Variants of a minibinder against a PIN domain-containing protein

The target was a PIN domain-containing protein from Alphaproteobacteria.

Target sequence: MNPVLLDTHAWVWATFESRRLSPLARAALSTAESVCLSAISFYEITRKAALGQWPEMVDRLGELPALLVEQQGREIALDGVACRLAGTLAWDHRDPFDRIIAAVALTTAMPLVSADPAFDALRGPYPAFTRLW

Starting binder sequence: MTLKQRLAIQVVEDIARIYREGGPAAKAEAARRFAALADHVDEETFRRLSEENQEVILLFAEAVRRQQ

This is the structural model for those sequences.
């Protein structure tokens, strides 16, 4: 039994539309020691909703941290080590949220639950990195 | 219903589908997953499963015990 980190969309799906998770992601989350979410994911959700880029989340913004607590999940605080790693990852992916989430996964040694195959490029320079989907 | 309970129900549904519809290798894998999952299904989750899926969970949990 090991903890797992979710990317932002995987956590939103786990919370509100869990049938959109892959079978492997559902199984991993159902048996994980803990479900973990980077603090940056709360920023990503709220910022995108405020910009009109995630309208289905607008009415849910006030409940997000409480939902993670109800899930007995862990919020992973953002620190300078993860942020500096995110800035220098050997990864040609430009999304700052994804880079921070990847750095959190690497610094905590957690597998990442994510539908986005772009993360798989990290396995070359970072062989211990794992994506579950 | 909690997140883990909801996910556990959906995992059972996924595995049951693979078991019923798959070939021998898929059925063997599904059986291993049912047996491993049984320890993570609490009584409330179990009661929320369909009667068919309750029966499947119990069969594979018993099969694991007999192998020990």
């Amino acid at each position: 039994m090991n903890p797992v980190l979710l990317d932002t969309h995987a956590w939103v799906w786990a919370t509100f539309e869990s049938r959109r998770l892959s079978p492997l992601a559902r199984a991993a989350l159902s048996t994980a020691e803990s479900v973990c979410l980077s603090a940056i994911s709360f920023y990503e959700i709220t910022r995108k909703a405020a910009l009109g880029q995630w309208p289905e989340m607008v009415d849910r913004l006030g409940e997000l941290p409480a939902l993670l607590v109800e899930q007995q999940g862990r919020e992973i605080a953002l620190d300078g080590v993860a942020c500096r790693l995110a800035g220098t990852l050997a990864w040609d992916h430009r999304d700052p949220f994804d880079r921070i989430i990847a750095a959190v996964a690497l610094t905590t040694a957690m597998p990442l639950v994510s539908a986005d195959p772009a993360f798989d490029a990290l396995r070359g320079p970072y062989p211990a990195f794992t994506r579950l989907w | 219903m909690t997140l883990k309970q909801r996910l556990a129900i959906q995992v059972v549904e996924d595995i049951a589908r693979i078991y019923r519809e798959g070939g021998p290798a898929a059925k063997a894998e599904a059986a291993r997953r049912f047996a491993a999952l049984a320890d993570h299904v609490d009584e409330e989750t179990f009661r929320r499963l369909s009667e068919e899926n309750q029966e499947v969970i119990l069969l594979f949990a018993e099969a694991v015990r007999r192998q020990q």

All structures and effects on binding described here were computed by a prediction model, so they are plausible estimates and not measurements.

The first trial gave the binder aspartate in place of Gln10, tyrosine in place of Glu13 and tryptophan in place of Asp14. It was predicted to bind worse than the starting design, which remained the reference. Gln10 had hydrogen-bonded to target Ser18, while Glu13 and Asp14 had formed salt bridges with target Arg19 and Arg26, respectively. The variant had no reliable pose, but losing those charge pairs was a plausible cost.

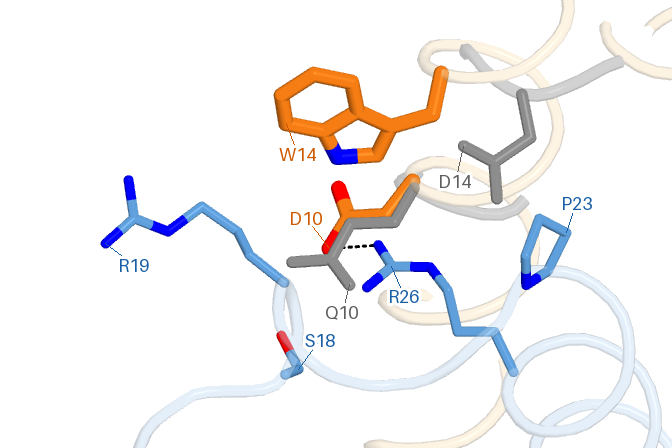
Aspartate in place of Gln10 and tryptophan in place of Asp14, with old side chains gray, new ones orange, and target Ser18, Arg19, Pro23 and Arg26 blue. Here and below, any dashes link polar atoms that lie close in one sampled model; only those that persist from model to model count as bonds in the text.

Threonine in place of Leu3, phenylalanine in place of Arg6 and tryptophan in place of Leu7 were disfavored by the calculation. Leu3 had rested on target Gln71, and Leu7 on target Arg26, Leu29 and Ser30. Arg6 had hydrogen-bonded to the target's Ser18 and Ala14 backbone, which a phenylalanine side chain cannot do. The new contacts were uncertain.

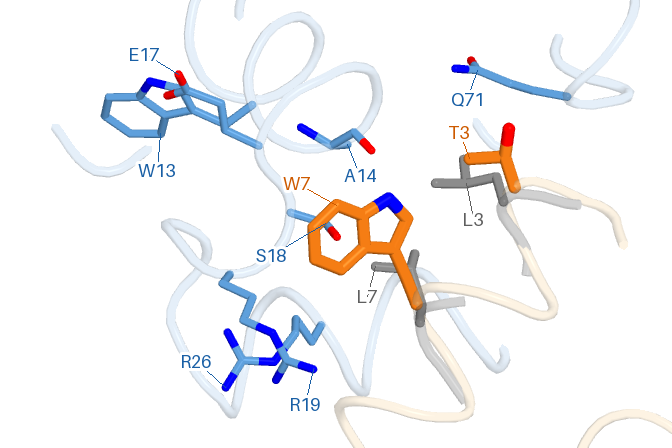
Tryptophan in place of Leu7 and threonine in place of Leu3, overlaid on the reference pose near target Ala14, Arg26 and Gln71.

With arginine in place of Glu13, asparagine in place of His40 and leucine in place of Gln67, predicted binding diminished. His40 had only grazed the target and Gln67 had made no lasting contact. Repulsion between the new arginine and target Arg19 was therefore the likeliest cause, though no dependable pose confirmed it.

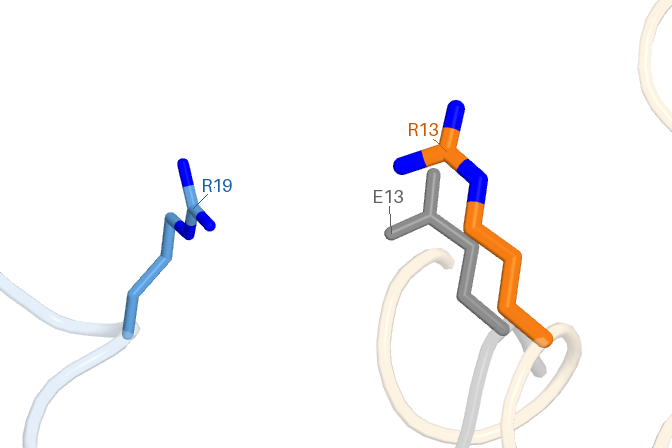
Arginine in place of Glu13, beside target Arg19.

The next trial put threonine in place of Leu3, isoleucine in place of Asp14 and arginine in place of His40, and was predicted to be damaging. The binder's placement was uncertain, but isoleucine could not have kept the salt bridge to target Arg26.

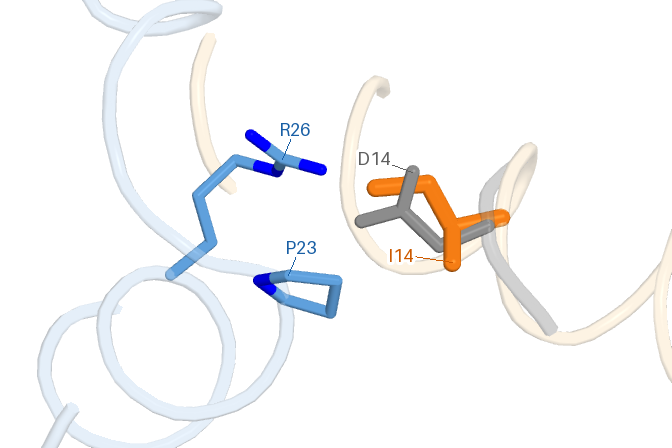
Isoleucine in place of Asp14, overlaid on the reference pose near target Pro23 and Arg26.

Tyrosine in place of Leu3 and glycine in place of Leu7 were predicted to diminish binding. Glycine removed the side chain that had lain against target Leu29 and Ser30, and it tends to destabilize helices. Without a trustworthy pose, the tyrosine's part could not be judged.

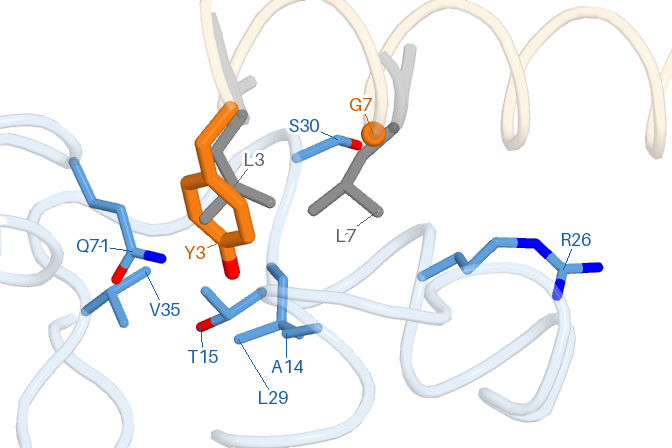
Glycine in place of Leu7 and tyrosine in place of Leu3, overlaid on the reference pose near target Leu29, Ser30 and Gln71.

Glutamate in place of Leu3 with tyrosine in place of Leu7 was also disfavored. No clear binding arrangement emerged. A charge beside target Gln71, or a bulky ring beside target Leu29, may have fitted poorly where the leucines had sat.

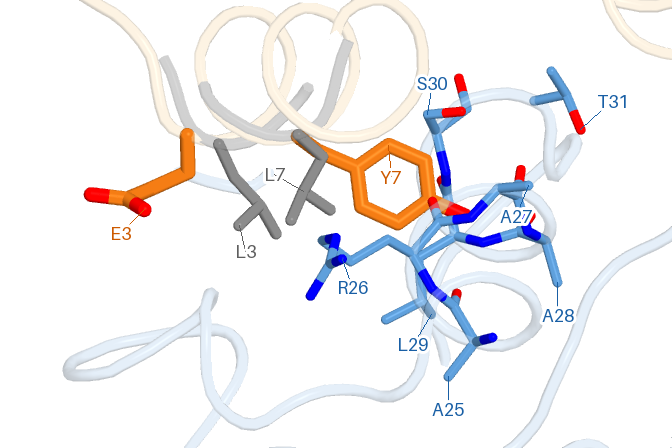
Tyrosine in place of Leu7 and glutamate in place of Leu3, overlaid on the reference pose near target Arg26, Leu29 and Ser30.

Glutamine in place of Lys4, glutamate in place of Gln10 and asparagine in place of His40 were predicted to be tolerated, with about no change overall. Gln4 kept the hydrogen bond to the target's Ala32 backbone and added packing on its Ser30 and Val35, while Asn40 met target Thr31. Glu10 still hydrogen-bonded to target Ser18 but lost the glutamine's packing. Gains and losses apparently balanced, and the swaps were not kept.

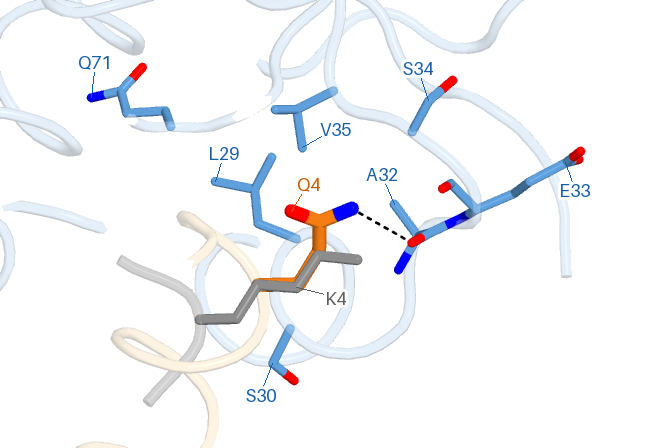
Glutamine in place of Lys4, near target Ser30, Ala32 and Val35.

A variant with glutamate in place of Lys4, lysine in place of Ala8 and arginine in place of Val11 was predicted to bind worse. Val11 had nestled against target Arg26 and Ala27, and Ala8 had brushed target Ser30. Long, positive side chains may have been unwelcome so near that arginine, although the pose was unresolved.

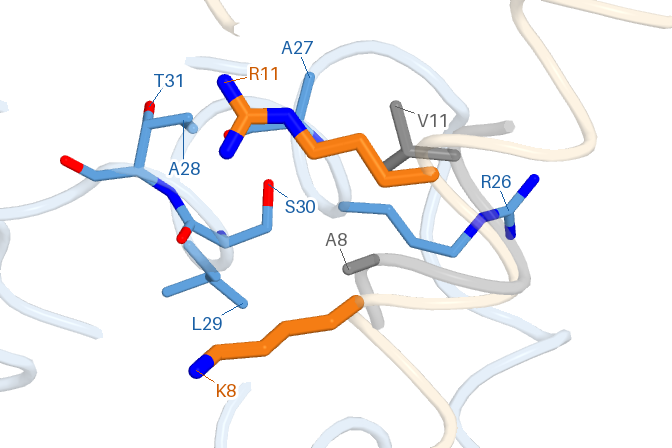
Arginine in place of Val11 and lysine in place of Ala8, overlaid on the reference pose near target Arg26, Ala27 and Ser30.

With glutamine in place of Arg6, lysine in place of Leu7 and histidine in place of Leu37, the modelled interface deteriorated. No firm pose resulted. Leu37 had made no stable contact, so suspicion fell on disturbed hydrogen bonds to target Ala14 and Ser18, or on the new charge near target Arg26.

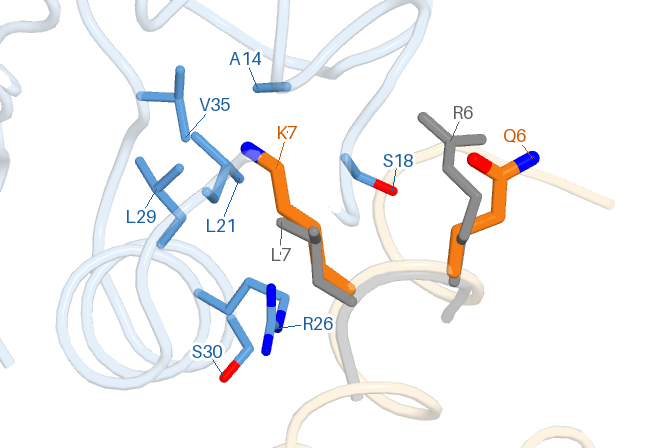
Lysine in place of Leu7 and glutamine in place of Arg6, overlaid on the reference pose near target Ala14, Ser18 and Arg26.

Isoleucine in place of Leu3, arginine in place of Leu7 and arginine in place of Glu13 were predicted to be damaging. The new arginines replaced partners of target Arg26 and Arg19, suggesting charge repulsion, but their own contacts could not be established.

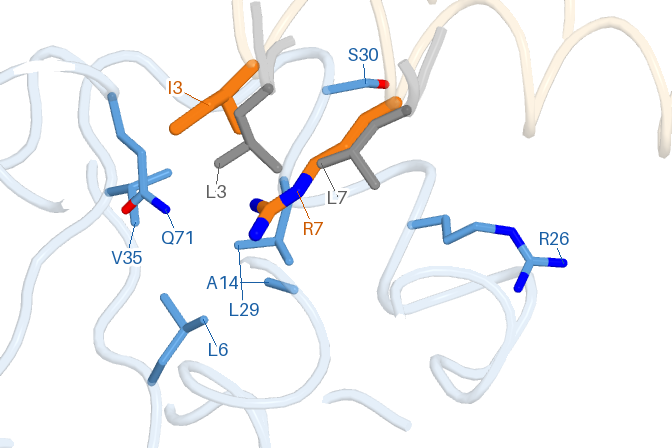
Arginine in place of Leu7 and isoleucine in place of Leu3, overlaid on the reference pose near target Arg26, Leu29 and Gln71.

Another trial combined aspartate in place of Leu3, leucine in place of Asp14 and arginine in place of Leu37. The calculation disfavored it and gave no reliable pose. Removing the acidic partner of target Arg26 may again have contributed.

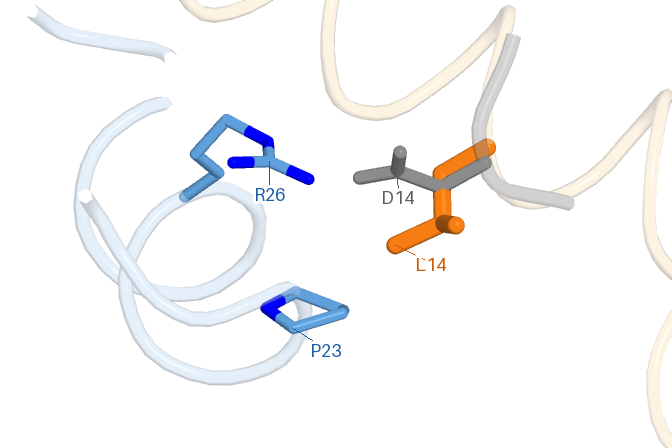
Leucine in place of Asp14, overlaid on the reference pose near target Pro23 and Arg26.

Phenylalanine in place of Leu3, leucine in place of Ala8 and proline in place of Ala36 were predicted to boost binding greatly, and this variant became the reference. Phe3 kept the contact with target Gln71 and also reached target Ala14. Leu8 packed against target Ser30, which alanine had only skimmed. Pro36, in the second helix, had no persistent target contact at this stage. The larger hydrophobic side chains on the first helix probably filled the interface better, though no swap was tested alone.

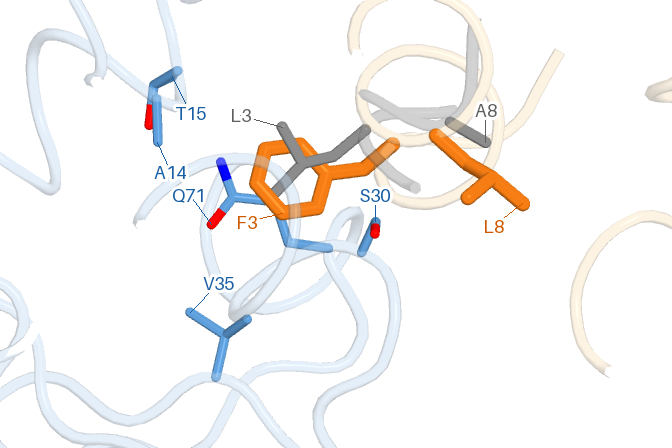
Phenylalanine in place of Leu3 and leucine in place of Ala8, near target Ala14, Ser30 and Gln71.

On that background came valine in place of Leu37 and proline in place of Glu51. The modelled interface improved greatly, and both swaps were carried into a new reference. Their own contacts did not explain the gain: Val37, like the leucine, only grazed target Ala27 and Thr31, and position 51 had no steady contact before or after. Elsewhere, binder Phe34 gained packing on target Pro23 and Leu24, and binder Asp14 on Pro23. The swaps may have acted indirectly, by adjusting how the helices sat.

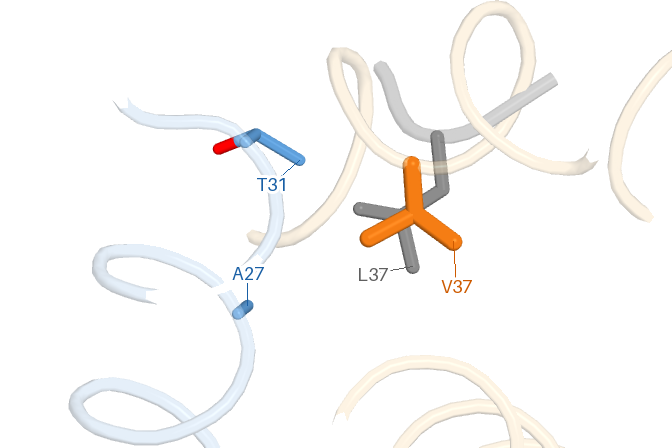
Valine in place of Leu37, near target Ala27 and Thr31.

With glutamate in place of Gln10 and alanine in place of Arg17, the design was predicted to bind far worse than the new reference. Glu10 kept the glutamine's contacts and added a salt bridge to target Arg26, so its contacts did not explain the drop. Ala17 lost the arginine's light touch on target Pro23, and binder Asp14 and Phe34 also stopped packing on that proline. Since Glu10 had appeared in a tolerated variant, loosening around target Pro23 was a plausible cause.

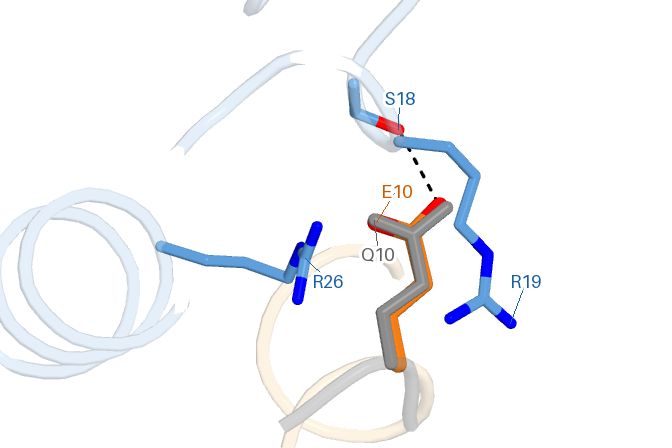
Glutamate in place of Gln10, near target Ser18, Arg19 and Arg26.

Lysine in place of Leu7 and glutamate in place of Asp14 were strongly disfavored. Lysine brought a charge to where leucine had covered target Leu29 and Ser30. Glutamate preserved the acid but may have been too long to fit by target Pro23 and Arg26. The pose was too uncertain to settle either idea.

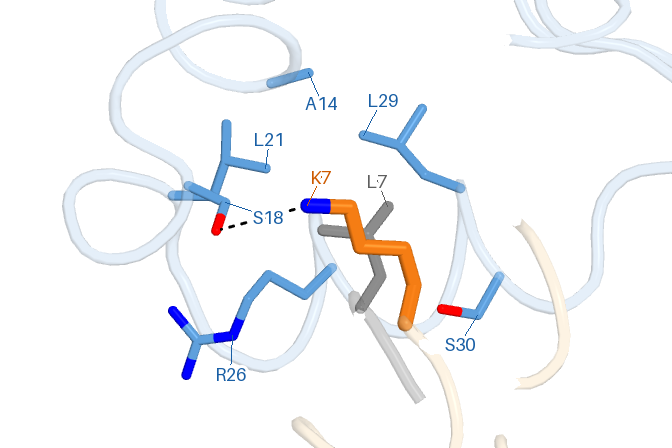
Lysine in place of Leu7, near target Arg26, Leu29 and Ser30.

Phenylalanine in place of Leu7, serine in place of Leu8 and serine in place of Gln10 sharply diminished predicted binding. The serines were probably too short to maintain packing on target Ser30, Arg19 and Arg26, and the ring may have crowded target Leu29. No dependable pose showed the new contacts.

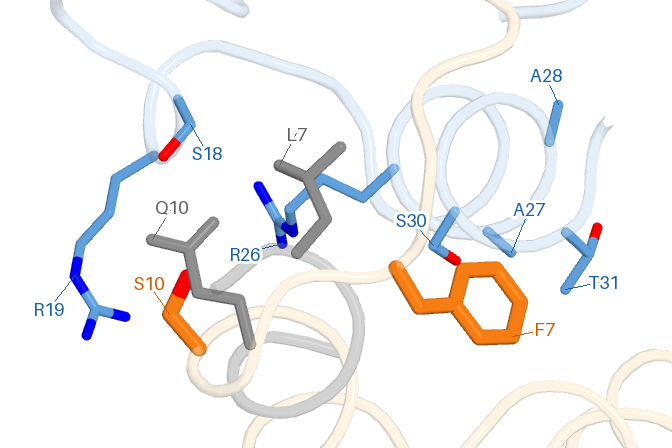
Phenylalanine in place of Leu7 and serine in place of Gln10, overlaid on the reference pose near target Ser18, Arg26 and Ser30.

Serine in place of Leu7 with tyrosine in place of Glu13 was predicted to be highly damaging. The variant could not be placed with confidence. It lacked both the hydrophobic partner of target Leu29 and the acidic partner of target Arg19, and either loss could have mattered.

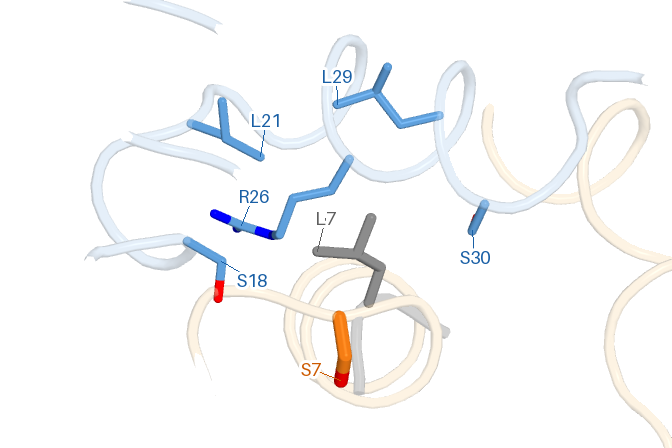
Serine in place of Leu7, overlaid on the reference pose near target Leu29 and Ser30.

With leucine in place of Phe3, leucine in place of Phe34 and tyrosine in place of Arg48, the modelled interface deteriorated markedly. Leu3 still met target Gln71 but no longer reached target Ala14, and Leu34 lost the ring's packing on target Pro23, Leu24 and Ala27. The salt bridge from binder Glu13 to target Arg19 also disappeared. Position 48 stayed out of the interface, which pointed to the missing rings as the likely cause.

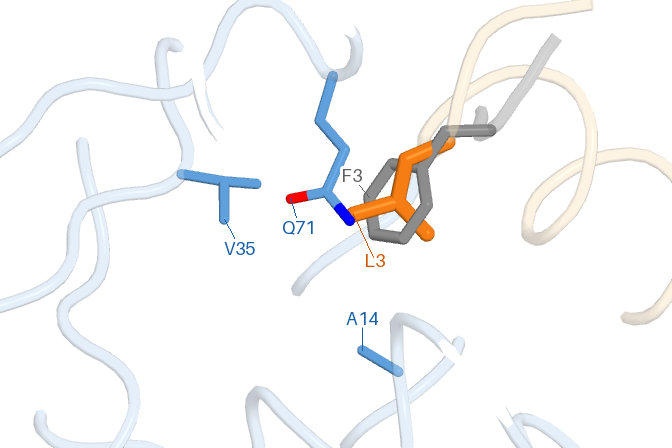
Leucine in place of Phe3, near target Ala14, Val35 and Gln71.

Glutamine in place of Phe3, isoleucine in place of Phe34 and glutamine in place of Val37 were heavily disfavored by the calculation. No reliable pose emerged, but the outcome fitted a role for the same rings against target Ala14 and Pro23.

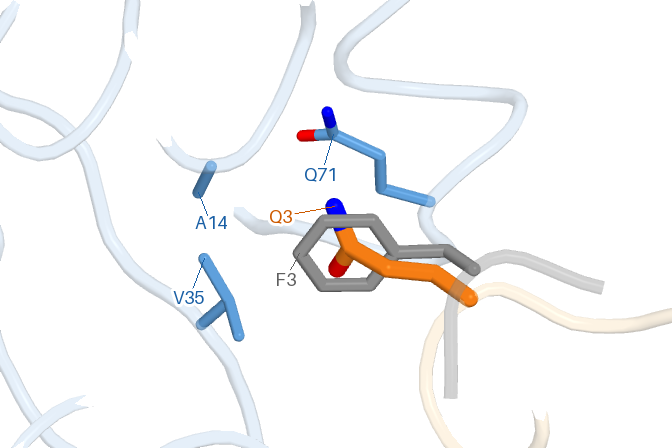
Glutamine in place of Phe3, near target Ala14, Val35 and Gln71.

The best design overall carried Phe3, Leu8, Pro36, Val37 and Pro51. It had a confidently modelled interface and was predicted to bind far better than the start.

Final binder sequence: MTFKQRLLIQVVEDIARIYREGGPAAKAEAARRFAPVADHVDEETFRRLSPENQEVILLFAEAVRRQQ

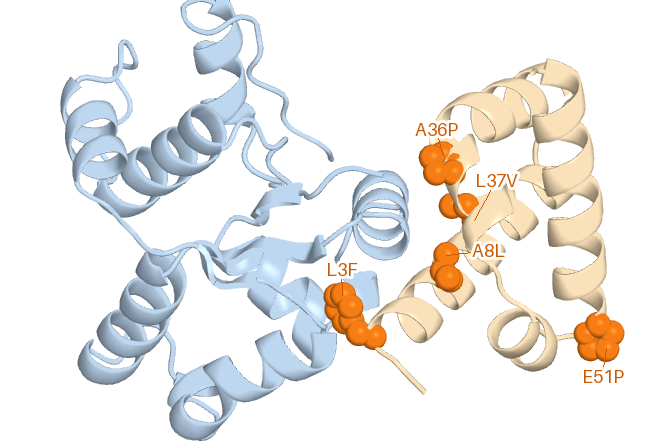
The final complex, with the target pale blue, the binder pale orange and side chains that differ from the start as orange spheres.

For this target, the predictions favored a first helix combining hydrophobic packing with acids opposite the target's arginines. The packing came from an aromatic Phe3 against target Ala14 and Gln71, Leu7 against target Leu29 and Ser30, Leu8 and Lys4 against that same serine, and a compact Val11 against target Arg26 and Ala27. Binder Glu13 and Asp14 paired with target Arg19 and Arg26, while binder Arg6 and Gln10 hydrogen-bonded to the target's Ala14 backbone and Ser18. From the second helix, the Phe34 ring covered target Pro23, Leu24 and Ala27, and Pro36 and His40 rested on target Thr31.

The predictions disfavored variants that replaced binder Leu7, whether with smaller, aromatic or charged residues. They also disfavored those that removed the acid at binder position 13 or 14, added positive charge near target Arg19 or Arg26, or gave up the rings at binder positions 3 and 34. Every trial combined swaps, so each preference for a single position remains an inference.